Designing a helical minibinder against bacterial ribosomal protein uS9

The site on uS9, a protein of the small ribosomal subunit, poses a problem of mixed chemistry. Its exposed strands put valines and a tyrosine among arginines, lysines, amides and a few acids. A binder has to cover the nonpolar patches while giving partners to the polar groups it takes away from water.

Target sequence: MADTLHAVGRRKEAVCRVYLKPGSGKWEINGRTIGDYFPRPALVSSIQLPFSSTDNLGKWDVQANIDGGGSTGQAGALRLAIARALVKSDETYRRRLRELGLLTRDARAVERKKPGRPKARKRFQFSKR

Starting binder, 80 residues: MSFLERAISELEEIDVDYYNAGDREEAFRVSDFIAELYAILDAGGFGPGDEEEEAYVRARLARNRRAYARFLRELRRRAQ

Computed backbone of the complex, before any changes:
């Protein structure tokens, strides 16, 4: 049916959805090329790490849609999504990608949600006006 | 495997099926839901006081399952 690999990656406020198909290394990010969307070369290199570390450069066409956050967060979200999608293609990639920290959801600063404080309901402090 | 992890895995499969059928709008709506579930999972999952949010998530997951069932029936119908 589909050779498409899909994953979602999140970093800070950025959300990335990625779809990989076997191909020739074409990129479409929000309708733009990777260099157009991320003009800083360091971010482009970071995004490609999951491919380069698994010898997959040039083997996949990438379609991604990214919302929220700034460009650094968006690059991190995209990188995470690509790493997750690649593990679905070949589970043996998991060890290599984890060794490089490319599958890590390090949310220590964000993860410190305290028990008994429902964040989604947002308790306004109107009584303190 | 937690409820949230199972839900994410299921929704990712649904998402890719919509995408491959050319329904990007539906695929992206499911992706947004997956992202919401990851935000909850990354924050430690549901805890005390989250009962309303958990019920909302479960209802939303059920709606996604029903929509997907309709999609699969339509896909089968077109294959005839």
């Amino acid at each position: 049916m589909a050779d498409t690999l899909h994953a979602v990656g999140r970093r800070k406020e950025a959300v990335c959805r990625v779809y990989l198909k076997p191909g020739s290394g074409k990129w479409e990010i929000n309708g733009r090329t990777i260099g157009d969307y991320f003009p800083r070369p360091a971010l482009v290199s970071s995004i490609q790490l999951p491919f380069s570390s698994t010898d997959n450069l040039g083997k996949w066409d990438v379609q991604a849609n990214i919302d929220g956050g700034g460009s650094t967060g968006q690059a991190g979200a995209l990188r995470l999504a690509i790493a997750r999608a690649l593990v679905k293609s070949d589970e043996t990639y998991r060890r290599r990608l984890r060794e490089l920290g490319l599958l890590t959801r390090d949310a220590r600063a964000v993860e410190r949600k305290k028990p008994g404080r429902p964040k989604a309901r947002k308790r306004f402090q109107f009584s303190k006006r | 495997m937690s409820f949230l992890e199972r839900a994410i895995s299921e929704l990712e499969e649904i998402d890719v099926d919509y995408y491959n059928a050319g329904d990007r709008e539906e695929a992206f709506r499911v992706s947004d839901f997956i992202a919401e579930l990851y935000a909850i999972l990354d924050a430690g999952g549901f805890g005390p006081g989250d009962e309303e949010e958990e019920a909302y998530v479960r209802a939303r997951l059920a709606r996604n399952r029903r929509a997907y069932a309709r999609f699969l029936r339509e896909l089968r119908r077109r294959a005839q």

All structures and changes in binding described here come from computer prediction, and none is a laboratory measurement. The starting binder lays its first two helices across the target's strands. Each trial makes several swaps in the parent, the best design up to that point, and is compared with it. Swaps always refer to binder residues.

Trial 1. V16->L in helix 1, with A39->F and D42->N in helix 2, is predicted to destabilize the complex. In the parent, V16 rests against target T4 and H6, A39 lies against target R10, and D42 forms a salt bridge with that arginine. The variant has no reliable placement on the target. Adding a bulky ring beside R10 while removing its charged partner is a plausible cause, though the longer leucine may also fit poorly.

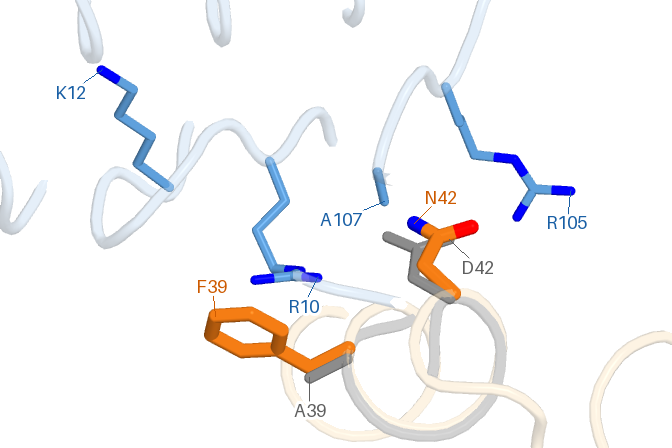
A39->F and D42->N are overlaid on the parent's pose near target R10, K12 and R105, with old side chains gray, new ones orange and target residues blue. Here and below, any dashes link polar atoms that lie close in one sampled model; the text follows the consensus of the predictions, so the two can differ.

Trial 2. With I40->T and A43->P, both in helix 2, the modelled interaction gets weaker. Parent A43 touches target K113, while I40 has no consistent target contact. The variant's binding mode is uncertain. Proline cannot donate a backbone hydrogen bond and threonine is a poor helix former, so the pair may disturb the end of this helix.

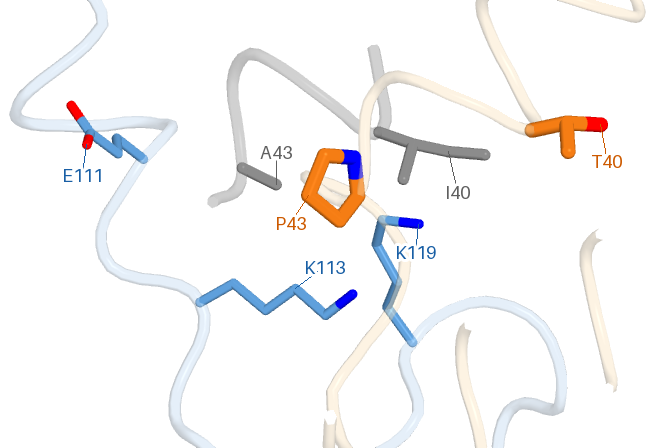
A43->P and I40->T are overlaid on the parent's pose near target E111, K113 and K119.

Trial 3. The variant with E12->Y and Y19->L in helix 1 and S31->W in helix 2 scores below the parent. E12 lies against target H6 and pairs with target K88. Binder Y19 packs against target Y19 and hydrogen-bonds to target Q63, while S31 sits against target R17 and hydrogen-bonds to target Y19. No dependable pose emerges once the charge and these hydroxyls are gone, and tryptophan probably needs more room than serine leaves.

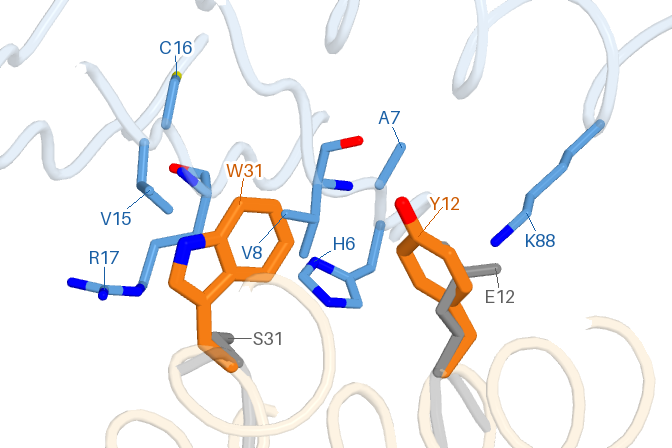
E12->Y and S31->W are overlaid on the parent's pose near target H6, V8, R17 and K88.

Trial 4. Combining I34->N and L41->Y in helix 2 is computed to be unfavorable. Parent I34 covers target V8, and L41 makes no lasting contact with the target. The variant cannot be placed with confidence. An amide is a poor partner for valine's methyl groups, which may explain the result, although tyrosine could also upset the binder's own packing.

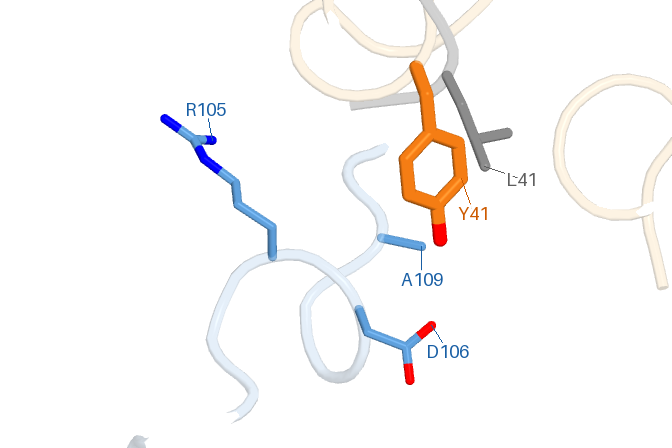
L41->Y is shown with target R105, D106 and A109.

Trial 5. The helix 2 swaps S31->Q and D42->Q weaken the modelled interaction, and the pose becomes uncertain. Glutamine can form hydrogen bonds, but it reaches much farther than the serine tucked against target R17 and Y19. At position 42 it lacks the charge that pairs aspartate with target R10. Either mismatch could be responsible.

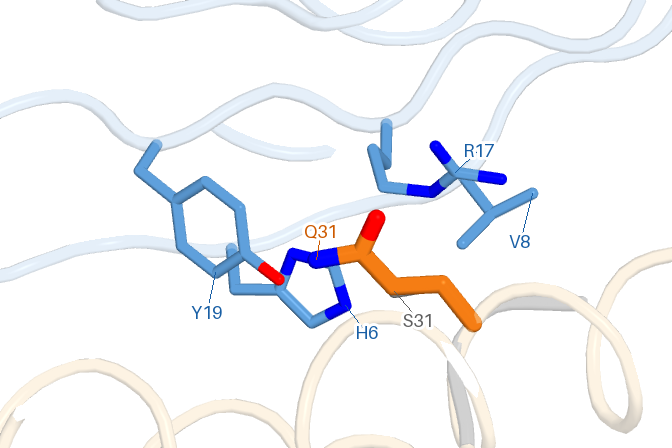
S31->Q is overlaid on the parent's pose near target V8, R17 and Y19.

Trial 6. Together, E10->I and I14->M in helix 1 and F28->Y in helix 2 are predicted to stabilize the complex greatly. Parent F28 lies across target R17, Y19 and N65. Tyrosine keeps the packing against Y19 and N65, and its hydroxyl adds a hydrogen bond to target Q63. The pose shifts: binder R24 now pairs with target E28 and touches Q63, while binder G49 loses its backbone hydrogen bond to target R121. A ring with a polar tip seems well suited to this amide-rich patch. Positions 10 and 14 have no stable target contact before or after, but could act through the binder's fold, so tyrosine cannot take sole credit. All three swaps carry forward into the new parent.

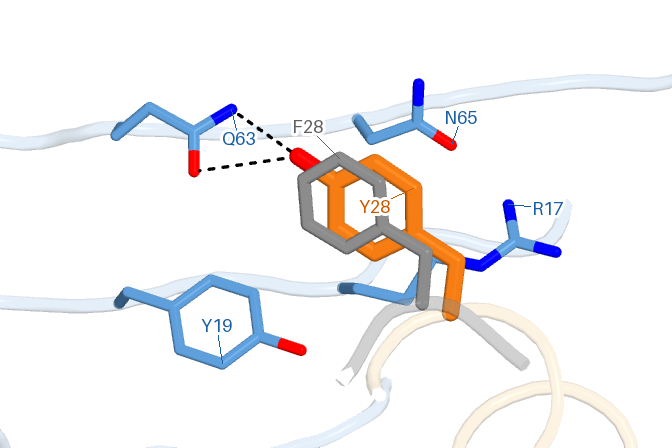
F28->Y is shown with target R17, Y19, Q63 and N65.

Trial 7. The pair I34->V and A39->I, in helix 2, scores above the parent. Valine still covers target V8. In this parent A39 only grazes target R10, whereas isoleucine packs against it, probably using the nonpolar stretch of the arginine side chain. Elsewhere, binder E12 gains a hydrogen bond to the backbone of target V8, and binder Y19 loses a contact with target T4. Trimming one side chain and enlarging another may seat the helix better, though their effects are not separated. Both swaps are kept, and this design becomes the parent.

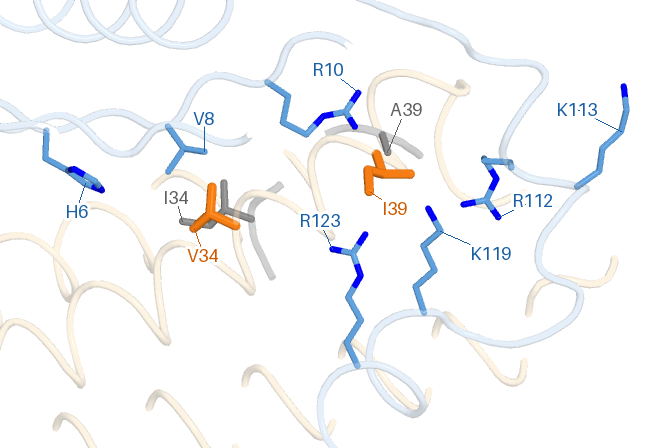
A39->I and I34->V are shown with target residues including V8, R10 and R112.

Trial 8. E12->R in helix 1 and A35->F in helix 2 are computed to be strongly unfavorable. Parent E12 touches target H6, bonds to the V8 backbone and pairs with K88, while A35 fits against target R10 and V15. No trustworthy pose is found for the variant. Arginine would bring a positive charge up to the target's lysine, and phenylalanine would probably crowd a space that a methyl group already fills.

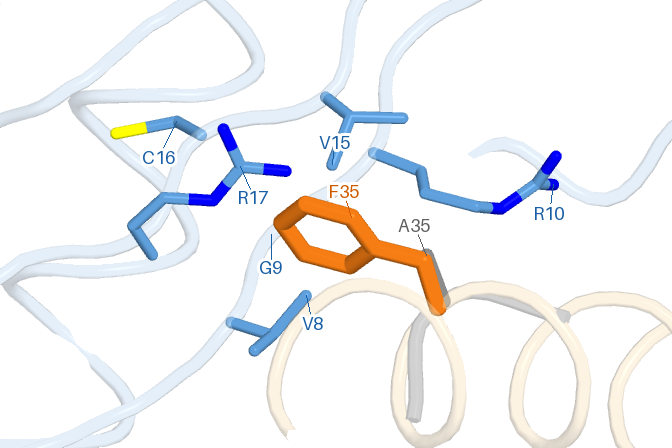
A35->F is overlaid on the parent's pose near target V8, R10, V15 and R17.

Trial 9. The modelled interaction gets much weaker with R24->Y and A43->G in helix 2 and E53->M in helix 3. In the parent, R24 pairs with target E28 and touches Q63, A43 rests on target R112, and E53 has no regular target partner. The variant's placement is unresolved. Tyrosine cannot replace the salt bridge, and glycine gives up a methyl group and may loosen the helix.

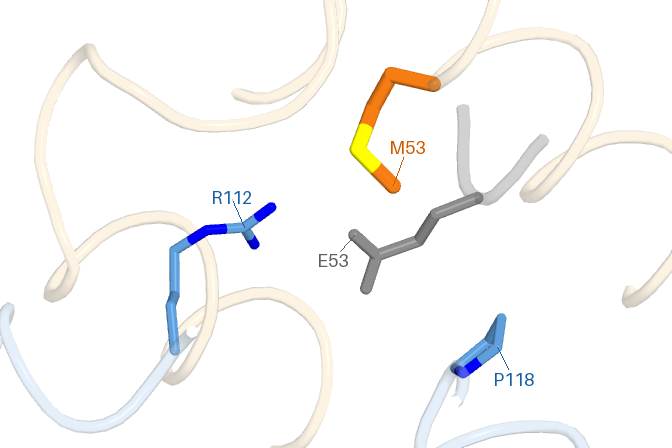
E53->M is overlaid on the parent's pose near target R112 and P118.

Trial 10. A variant carrying E12->Q in helix 1, Y38->F in helix 2 and E53->Q in helix 3 scores below the parent. Q12 keeps the contact with target H6 and the hydrogen bond to the V8 backbone, but loses the salt bridge to K88. F38 packs against target V8 and R84 as tyrosine does, and Q53 gains a contact with target F124 in a shifted pose. The lost charge pair is the clearest candidate, suggesting that glutamate's shape alone is not enough, although the other swaps may contribute.

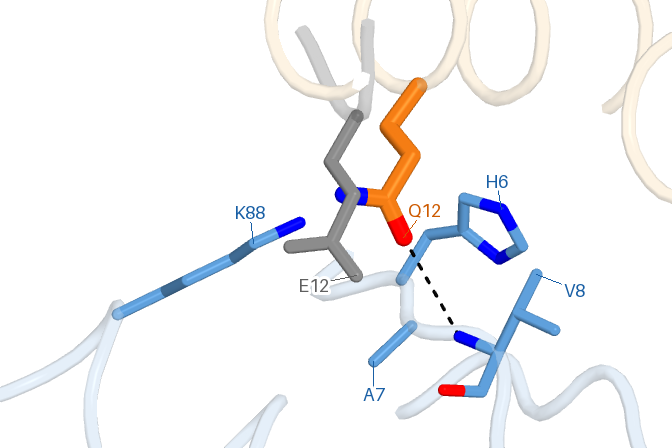
E12->Q is shown with target H6, A7, V8 and K88.

Trial 11. E12->W in helix 1 and V34->M in helix 2 are predicted to destabilize the complex severely, leaving no credible pose. In the parent, both positions meet target V8, E12 at its backbone and V34 by packing. Tryptophan adds bulk and has no charge to offer target K88. Methionine is still nonpolar, but may be too long for a spot that accommodates valine or isoleucine.

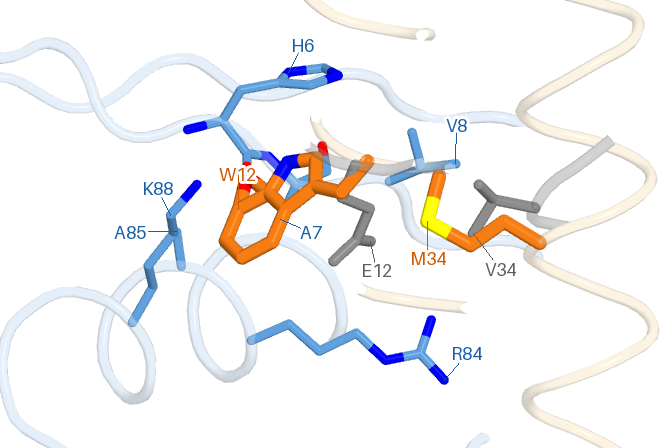
E12->W and V34->M are shown with target H6, V8, R84 and K88.

Trial 12. With S31->N and A43->S in helix 2, the design scores far below the parent, and its position on the target is uncertain. Asparagine is only modestly larger than serine, yet it may not fit against target R17 while keeping the hydrogen bond to target Y19. Serine at 43 makes the small contact with target R112 more polar. The contacts do not fully explain so large a drop.

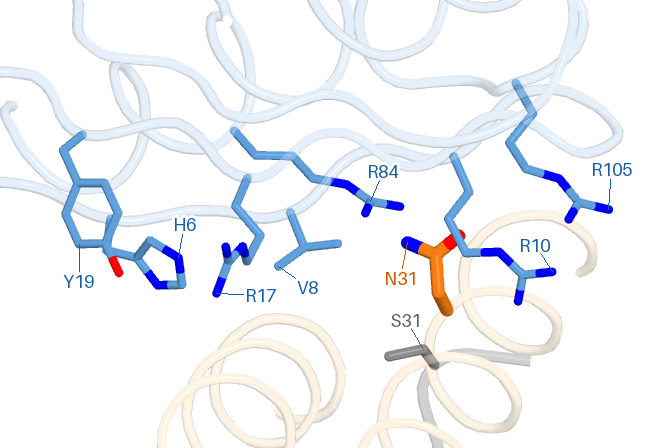
S31->N is shown with target residues including V8, R17 and Y19.

Trial 13. Introducing N20->E in helix 1 and Y28->E in helix 2 is computed to be highly unfavorable. Parent N20 hydrogen-bonds to target T4, and Y28 now spans target R17, Y19 and N65 while bonding to Q63. The variant has no well-defined binding mode. An acid might seem a good match for R17, but glutamate lacks the ring's broad surface, and at position 20 it cannot donate a hydrogen bond as an amide can.

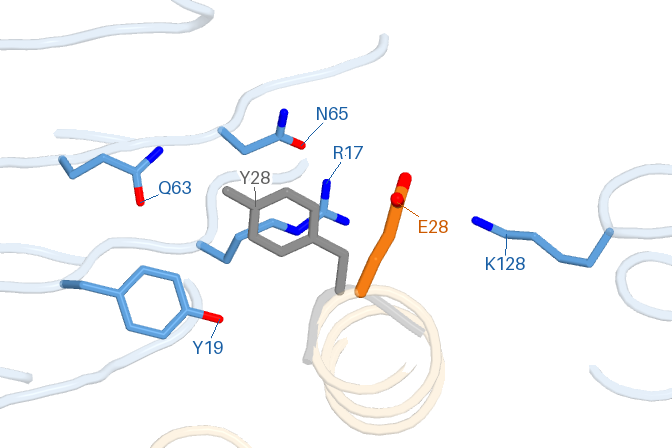
Y28->E is overlaid on the parent's pose near target R17, Y19, Q63 and N65.

Trial 14. N20->D in helix 1 and Y56->N in helix 3 greatly weaken the modelled interaction, and no reliable pose remains. Aspartate keeps asparagine's size but trades the amide that bonds to target T4 for a charge. Y56 has no persistent target contact, so any effect there probably comes through the binder's own structure. Neither swap can be singled out.

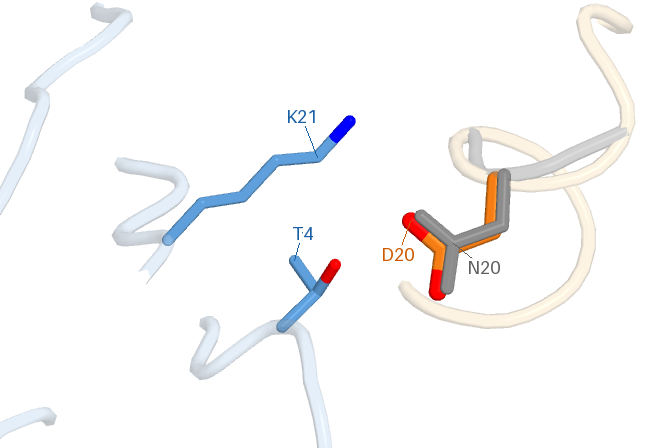
N20->D is shown with target T4 and K21.

Trial 15. S31->N in helix 2, this time with E53->I and R60->T in helix 3, scores far below the parent. The pose is again uncertain. Of these positions, only S31 consistently meets the target in the parent, at R17 and Y19. The shared swap with trial 12 strengthens the suspicion that asparagine fits poorly here, though two beta-branched residues could also unsettle helix 3.

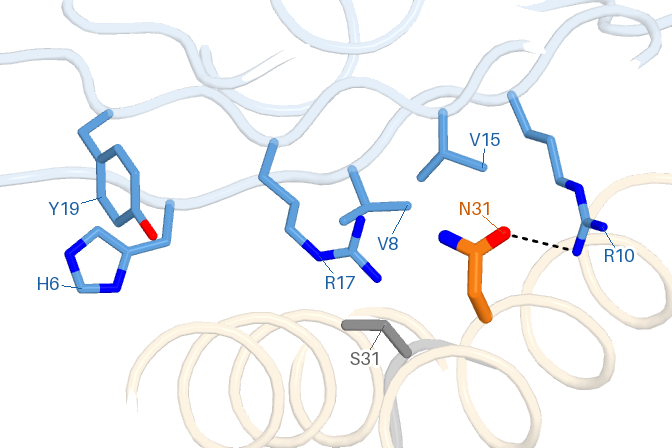
S31->N is shown with target residues including V15, R17 and Y19.

Trial 16. The helix 2 pair A27->V and E36->R is predicted to destabilize the complex sharply. Parent A27 just brushes target Y19 and E36 has no fixed partner on the target, so direct contacts say little about why the variant lacks a clear pose. Valine may crowd the helix, and reversing the charge may cost attraction to this very basic target.

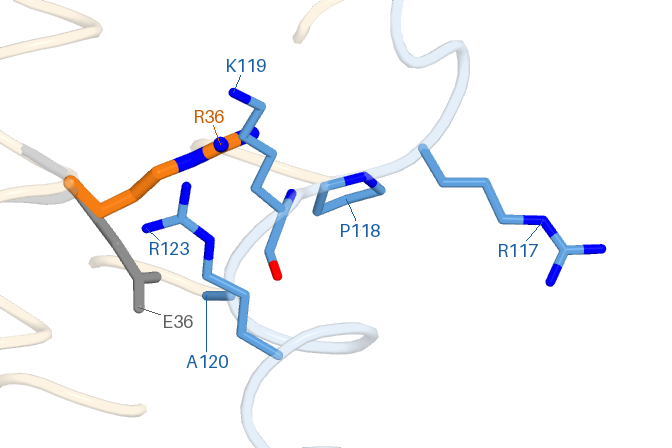
E36->R is overlaid on the parent's pose near target R117, K119 and R123.

Trial 17. I40->F in helix 2 and F46->V in the following loop are computed to be very unfavorable, with no convincing placement. In the parent, I40 makes only glancing contact with target R112, and F46 has no sustained target contact. The interface offers little explanation, and altered packing within the binder is one possibility.

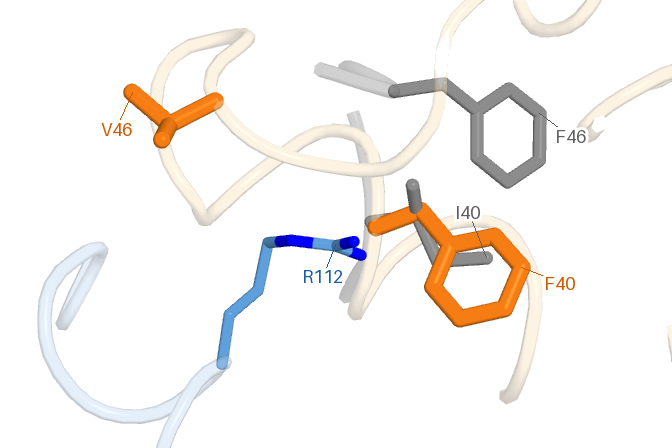
F46->V and I40->F are overlaid on the parent's pose near target R112.

Trial 18. Y28->M and D32->Q, both in helix 2, make the modelled interaction much weaker. Methionine still touches target R17, but loses the packing against target Y19 and N65 and the hydrogen bond to Q63. Glutamine removes the repulsion between D32 and target D67, but also the salt bridge to R17, and finds no stable partner. The pose shifts, and binder R24 loses its hold on target E28 and Q63. These contacts appear to support one another, and relieving the repulsion does not make up for their loss.

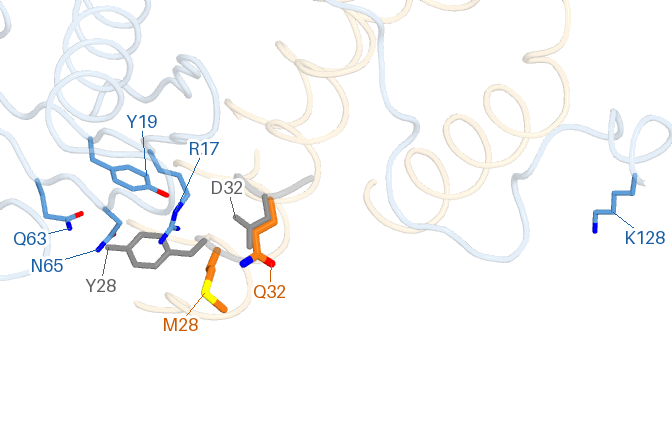
Y28->M and D32->Q are shown with target R17, Y19, Q63 and N65.

The best design overall comes from trial 7 and carries E10->I, I14->M, F28->Y, I34->V and A39->I. It scores far above the starting binder, and its interface is predicted with confidence.

Final sequence: MSFLERAISILEEMDVDYYNAGDREEAYRVSDFVAELYIILDAGGFGPGDEEEEAYVRARLARNRRAYARFLRELRRRAQ

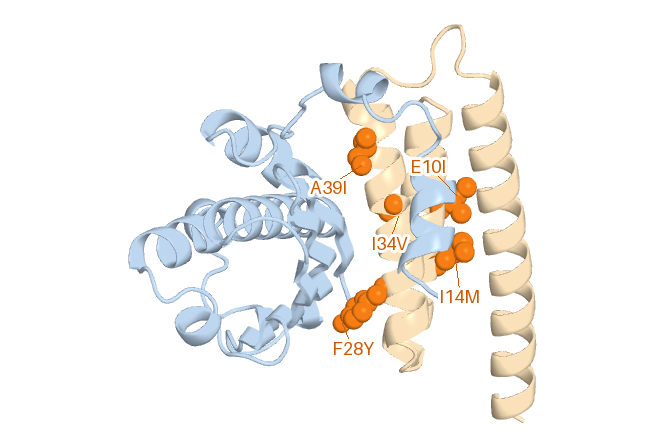
The whole final complex is shown with the target pale blue, the binder pale orange and side chains that differ from the start as orange spheres.

The predictions favor a close-fitting nonpolar centre surrounded by matched polar groups, although no swap is tested alone. On helix 2, they favor a compact aliphatic residue at 34 and a ring at 38 over target V8, alanine at 35 against target V15, and isoleucine at 39 along target R10. Tyrosines at binder 19 and 28 cover target Y19 and bond to Q63, with the small S31 alongside and A43 against target R112. On helix 1, D15 bonds to target H6 and Y19, V16 covers T4 and H6, and the amide of N20 bonds to T4.

The favored charges are E12 for target K88, R24 for target E28, D32 for target R17, and D42 for target R10 and R105. The predictions argue against removing these charges, enlarging binder positions 31 or 35, making 34 polar, placing an acid at 20, giving up the ring at 28, or putting helix-breaking residues at 43. Positions with little target contact also call for care, since variants that change only those can lose much of their predicted binding.